# Editing a minibinder against a DUF3806 protein

The starting design was a 70-residue minibinder aimed at a DUF3806 domain-containing protein from Erythrobacter.

Target sequence: MTFNISPLPEGQIRALRASFASLSSGSDETDFITVEEIQSTYDALLASKEMDEESLVALGVAFGEMICAQGDFEWVKLEDEYGSGPALALVGWDVVCSPIDMIEKRLEDGDAVDLVELCSDTIATIDRVVQAGEAGPRKP

Starting binder: QEVPFWEVFNLARKIWHIKKELRNGGGLSEEEAEEAREELRELEEELEEKEEELGFDFRDVDPIEVRPPQ

The two are predicted to dock like this:
Amino acid sequence: MTFNISPLPEGQIRALRASFASLSSGSDETDFITVEEIQSTYDALLASKEMDEESLVALGVAFGEMICAQGDFEWVKLEDEYGSGPALALVGWDVVCSPIDMIEKRLEDGDAVDLVELCSDTIATIDRVVQAGEAGPRKP
Amino acid sequence: QEVPFWEVFNLARKIWHIKKELRNGGGLSEEEAEEAREELRELEEELEEKEEELGFDFRDVDPIEVRPPQ
């Protein structure tokens, strides 16, 4: 499988973070977004059964920030045969997850999910891939 | 013969994108949609075979990209 990872422009990272702040409370203080706010936003979108791309992207980025807080991940631009977009790469390894897709998948399925647990499980899964020797080191 | 994790994850990502295309209606002609459904069926069968070999539950597999070592 061929894919490319490249730096995500700094302005794009800021815009992604601002998307969630706008969605959750209208606050411009992005550093105060809590896990409880992220979970509440997921639960509200699930209950509404209405999902627009802007809300999905904002929630997915916020979930990605949860992953960054718990593991050694960095935002990258992931390009492959299916398109391109923001994703999280494990620092030093050729392993990339797509938090926006993870959220969309579960919202589409109508699943109640504990995002703290999903975050833990995702990190544990990626650790298993690395421990199994299945991921190559990522070149800087 | 052991199936590596990266094959499962790459396959799951392909399946997810095909499902998204079919769900969104993405401008697919009826012919294109039928081709995608046939490909989806083939890929899901392949995933089931790998699940049996690994003892892995594919319901939990997320769209993850892994590049194996050289």

The binder's first helix lay across the target, running from a hydrophobic spot at the target's V129 to acidic residues at D80, D101, E104 and E108. A binder loop passed the target's K105 and R106, then led into a short strand that paired with the target's backbone at V96 and D94.

All structures and effects here were computed rather than measured. Each candidate was compared with the working design, the best one up to that point.

## The first helix and the strand

We began with F9→I, replacing a helix ring that rested on the target's T125 and V129. On a quick pass, the edit seemed neutral for predicted binding. The candidate's position on the target was uncertain, however, so this was weak evidence that isoleucine could stand in for the ring.

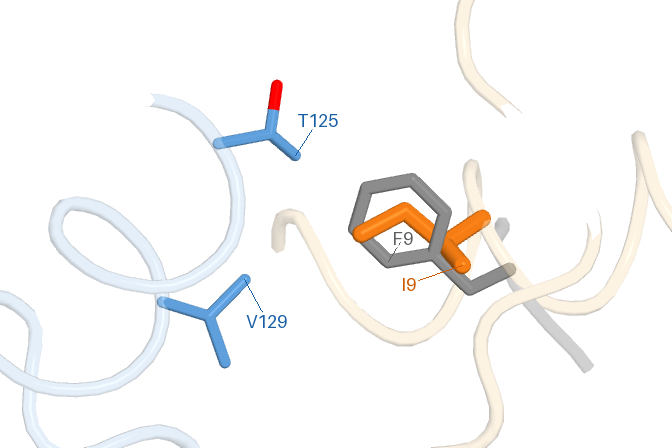
F9→I beside the target's T125 and V129, with the old side chain gray, the new one orange and target residues blue. In every panel, a dashed line is a polar contact in that particular model; a bond that most other predictions lack is treated as absent in the text.

Next came R67→H + P69→H. In the strand, R67 touched the target's F3, formed a salt bridge with D94 and made backbone hydrogen bonds with D94 and G136. Just beyond it, P69 lay against the target's E134 through G136. The pair did not move predicted binding. H67 lost the salt bridge but kept the F3 contact and the backbone bond to D94, while H69 only grazed the target. That bridge appeared dispensable.

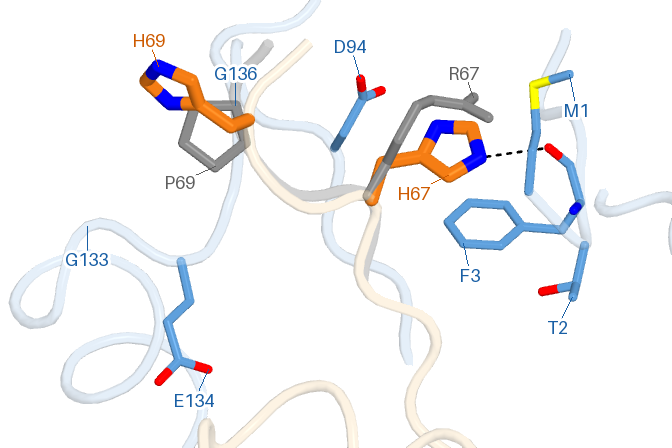
R67→H + P69→H near the target's F3, D94, E134 and G136.

E65→D + R67→S changed that arginine again, along with a strand glutamate that touched the target's F3 and L78, paired with V96 and sat near the like-charged D80. The modelled binder became neither tighter nor weaker. The L78 contact and D94 salt bridge disappeared, but the backbone pairing survived, suggesting that it mattered more than these side chains.

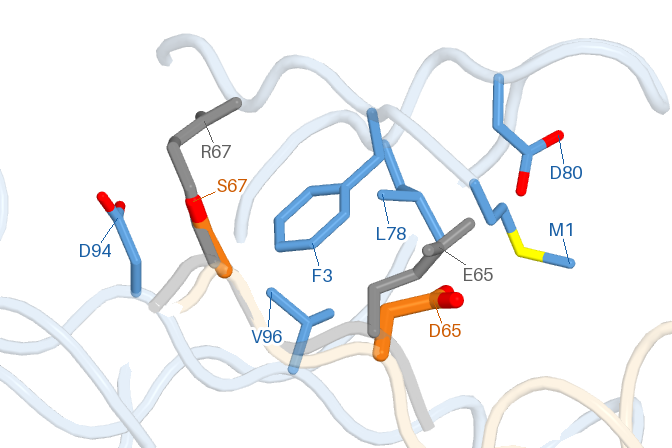
E65→D + R67→S among the target's F3, L78, D80, D94 and V96.

F9→M returned to the ring over the target's T125 and V129. With methionine in the sequence, computed affinity was essentially unchanged. M9 touched only V129, so a flexible hydrophobic chain was apparently enough.

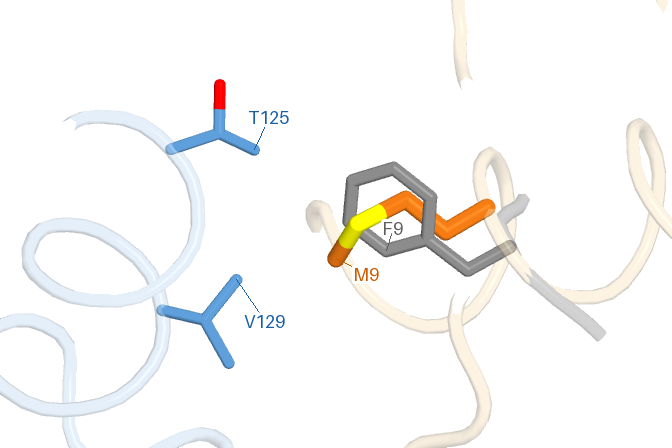
F9→M beside the target's T125 and V129.

Farther along the helix, R23→K replaced an arginine that formed salt bridges with the target's E104 and E108. This was expected to leave binding about as it was. K23 merely brushed E108, but its positive charge may still have suited the acidic surroundings.

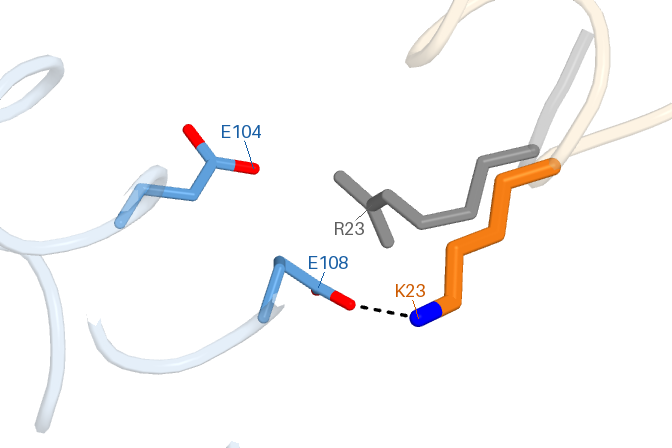
R23→K facing the target's E104 and E108.

F9→Y + N10→F added a hydroxyl to the ring over the target's T125 and V129, and enlarged a neighbor that hardly reached the target's M1. At first pass, the pair seemed to hurt predicted binding. No reliable placement emerged. A buried hydroxyl or the extra bulk could have been responsible, but the two were not separated.

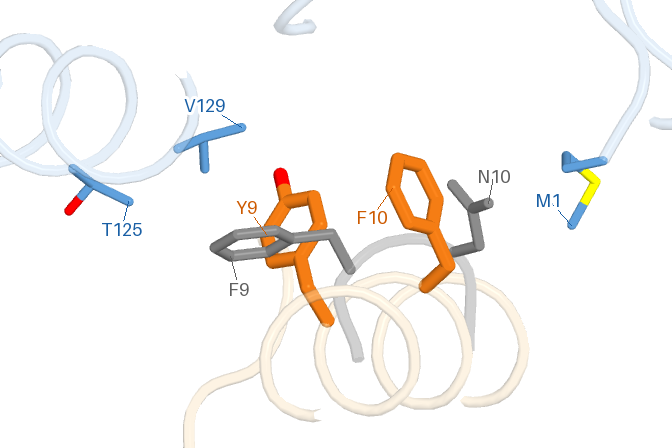
F9→Y + N10→F laid onto the earlier design's pose, with the target's M1, T125 and V129.

## The middle of the helix and the loop

W16→F + R59→I shrank a helix ring lying on the target's D101, E104 and K105, and replaced a loop arginine with no lasting target contact. The pair improved predicted binding, and this candidate became the working design. F16 touched the same residues, I59 stayed clear, and the binder's D60 now met the target's K105. The smaller ring may have fitted better or the loop may have settled differently, so neither edit could claim the gain alone.

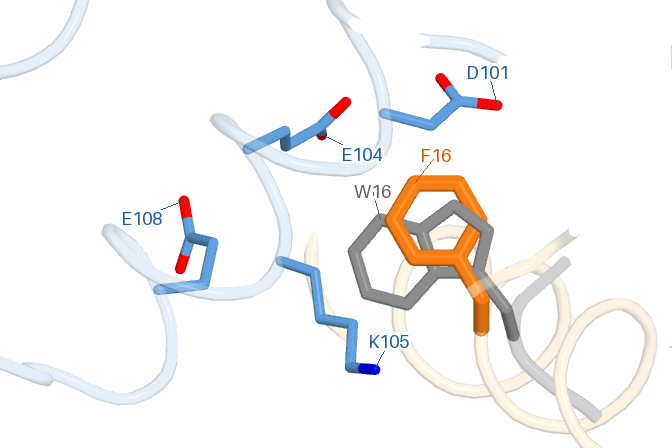
W16→F beside the target's D101, E104, K105 and E108.

R13→N + I64→R removed a helix arginine that bridged to the target's D80 and leaned on Y82, and put a charge where a strand isoleucine touched the target's C97. The modelled binder became far weaker. Its placement was unresolved, though losing a charge pair and forcing arginine into a hydrophobic site were both plausible causes.

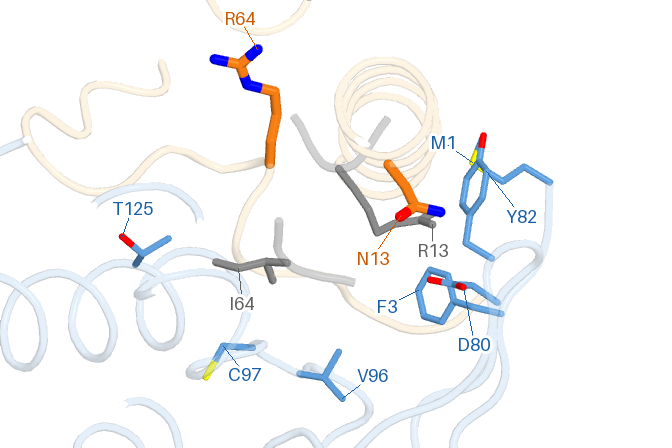
R13→N + I64→R with the target's D80, Y82, V96, C97 and T125.

D62→L + E65→I replaced two acids. D62 touched the target's M102 and bridged to K105 and R106, while E65 lay on the target's F3 and L78, near D80. With both edits in place, computed affinity stayed about the same. L62 gave up the bridges, making just a backbone hydrogen bond to R106. I65 kept the strand pairing, shed the like-charge approach and added contact with the target's V96. Gains and losses may have cancelled.

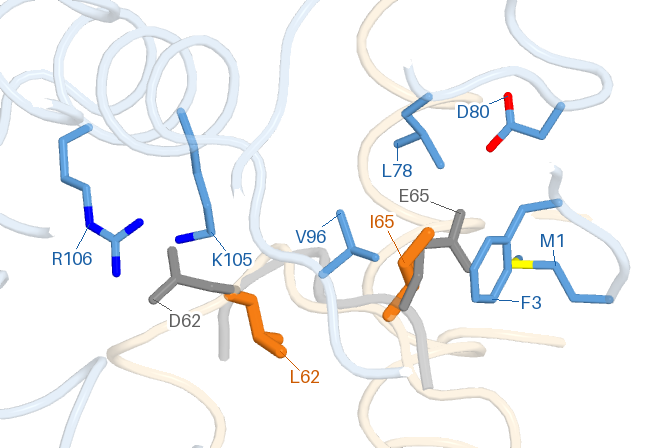
D62→L + E65→I with the target's F3, L78, D80, V96, K105 and R106.

P63→N changed the last loop residue before the strand, a proline that scarcely met the target's S98 and D101. It was expected to improve binding greatly, and it joined the working design. N63 made a backbone hydrogen bond with S98 and lay against the target's D101 and M102. Proline has no backbone NH to donate, so replacing it probably let the strand pairing extend. The binder's R13 also gained a salt bridge to D101.

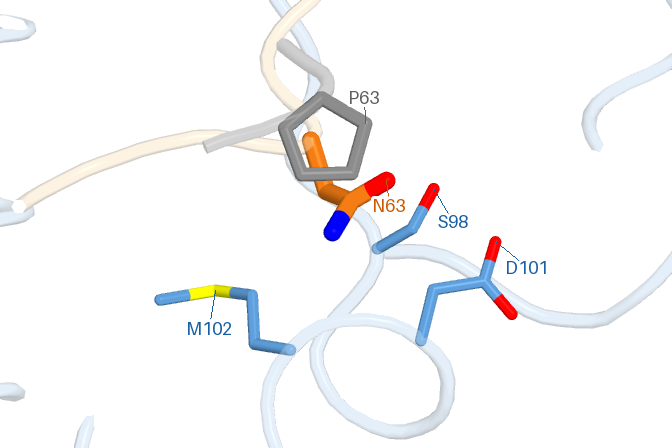
P63→N beside the target's S98, D101 and M102.

## The acidic face and its surroundings

K20→R + F56→Y altered a helix lysine bridged to the target's E104 and a loop ring resting on the target's R128. On a quick look, the pair seemed neutral for predicted binding. R20 reached both D101 and E104, while Y56 lost steady contact. Either the changes offset each other or neither mattered much.

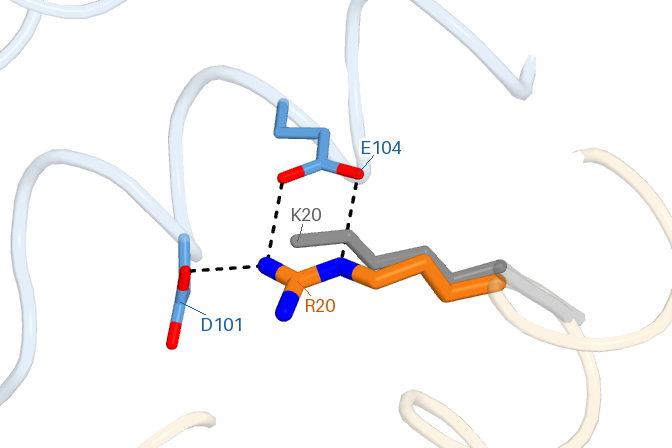
K20→R facing the target's D101 and E104.

R13→L replaced the arginine that now bridged both the target's D80 and D101 while lying on Y82. This edit severely impaired predicted binding, and the candidate found no dependable position. Leucine could offer hydrophobic contact but no charge for either aspartate. As a lone edit, it was direct evidence that the modelled interface relied on R13.

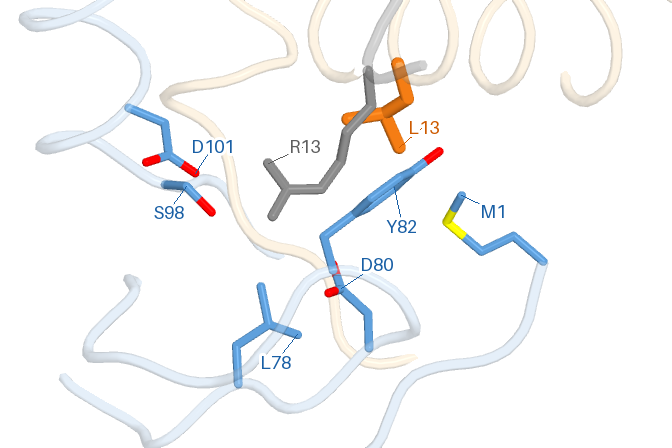
R13→L laid onto the earlier design's pose, with the target's D80, Y82 and D101.

R23→H revisited the arginine that at this stage touched and bridged to the target's E108. The modelled binder became weaker. H23 made only glancing contact, much as lysine had without penalty in an earlier design. Histidine is shorter and mostly uncharged, so the likelier explanation was the loss of positive charge near the target's glutamates.

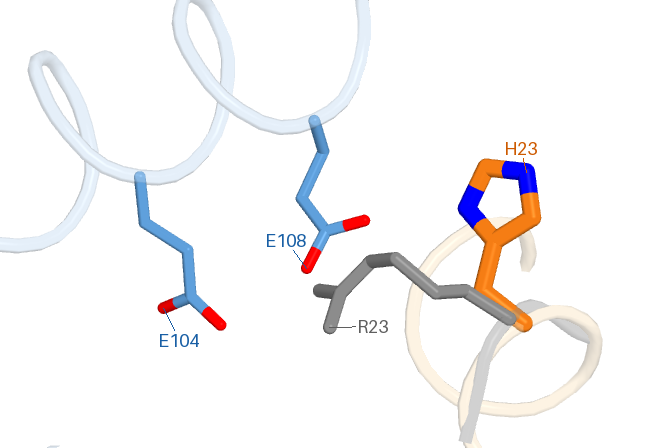
R23→H facing the target's E104 and E108.

R13→K + P69→T changed the arginine between the target's D80 and D101, and the proline covering the target's G133 through G136. With these in the sequence, computed affinity was far lower. K13 kept D80 and Y82 but lost D101, and T69 touched only G136. Lysine may have been unable to span both acids as arginine's broad guanidinium group did, although the threonine could also have contributed.

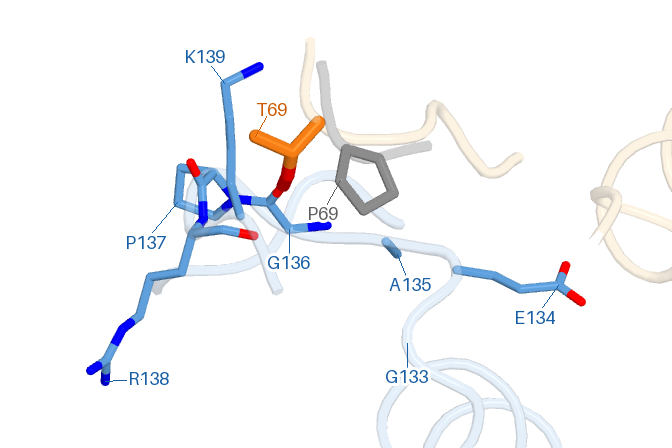
P69→T beside the target's G133 through K139.

## The target's last helix

F5→W + K19→L enlarged a helix ring lying on the target's V129, A132 and E134, and replaced a lysine with no steady target contact. The pair was expected to weaken binding. W5 kept its contacts and added the target's R128, and L19 stayed clear. Elsewhere, the binder's I64 lost the target's I126, and its P69 lost E134. The larger ring may have nudged the binder, or removing a positive charge near an acidic surface may have cost something. The contacts did not settle it.

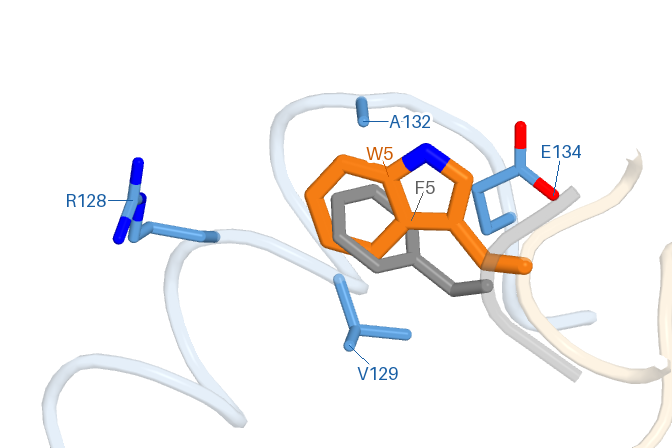
F5→W beside the target's R128, V129, A132 and E134.

L11→I + D60→E changed a helix leucine that made no stable target contact and a loop aspartate with a backbone hydrogen bond to the target's R106. On a quick pass, the pair seemed to help predicted binding, and it was carried forward. I11 remained off the interface. E60 formed a salt bridge with R106, touched the target's L118, D121 and T122, and made a backbone hydrogen bond to T125. The binder's K19 also reached the target's D109. Glutamate's extra reach was a plausible cause, though it was never tried alone.

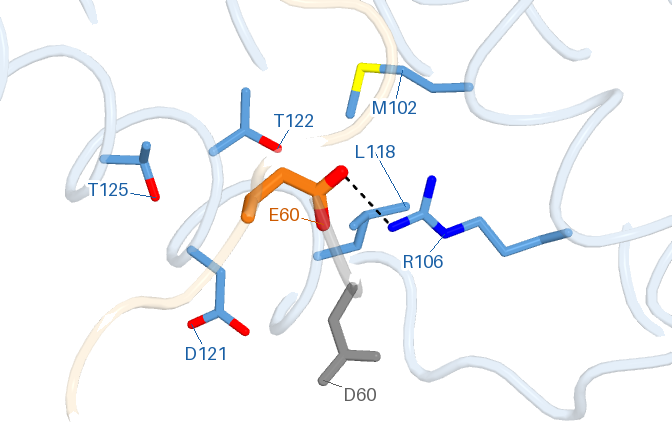
D60→E with the old binder laid onto the new pose, among the target's R106, L118, D121, T122 and T125.

## The whole interface

That candidate was the best overall, carrying L11→I + W16→F + R59→I + D60→E + P63→N. Its predicted binding was far better than the starting design's, and its interface was modelled with confidence.

Final binder: QEVPFWEVFNIARKIFHIKKELRNGGGLSEEEAEEAREELRELEEELEEKEEELGFDFIEVDNIEVRPPQ

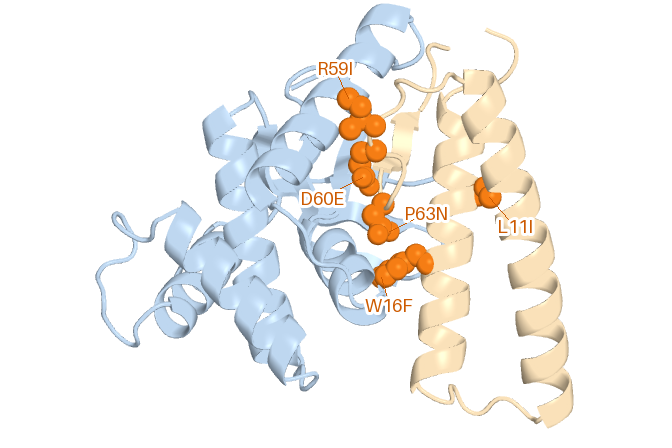
The final complex, with the target pale blue, the binder pale orange and side chains that differ from the start as orange spheres.

For this target, the predictions favored a positively charged helix face. Arginine at binder position 13 spanned the target's D80 and D101, and every candidate that replaced it fared far worse. Position 23 took arginine or lysine better than histidine, and position 20 accepted either basic residue near the target's E104.

They also favored a backbone free to pair with the target's S98, V96 and D94. Asparagine in place of proline at binder position 63 gave the clearest single gain, while side chains at 65 and 67 were forgiving. In the loop, the best design offered E60 and D62 to the target's R106 and K105, though the acid at 62 was replaceable in one paired edit.

Finally, the favored design kept phenylalanine at binder positions 5, 9 and 16, with methionine tolerated at 9, and hydrophobic I64 and V66 in the strand. The predictions argued most directly against losing R13, keeping P63 or placing histidine at 23. Extra aromatic bulk at 5, 9 or 10, arginine at 64, leucine at 19 and threonine at 69 deserved caution, though each appeared only alongside another edit.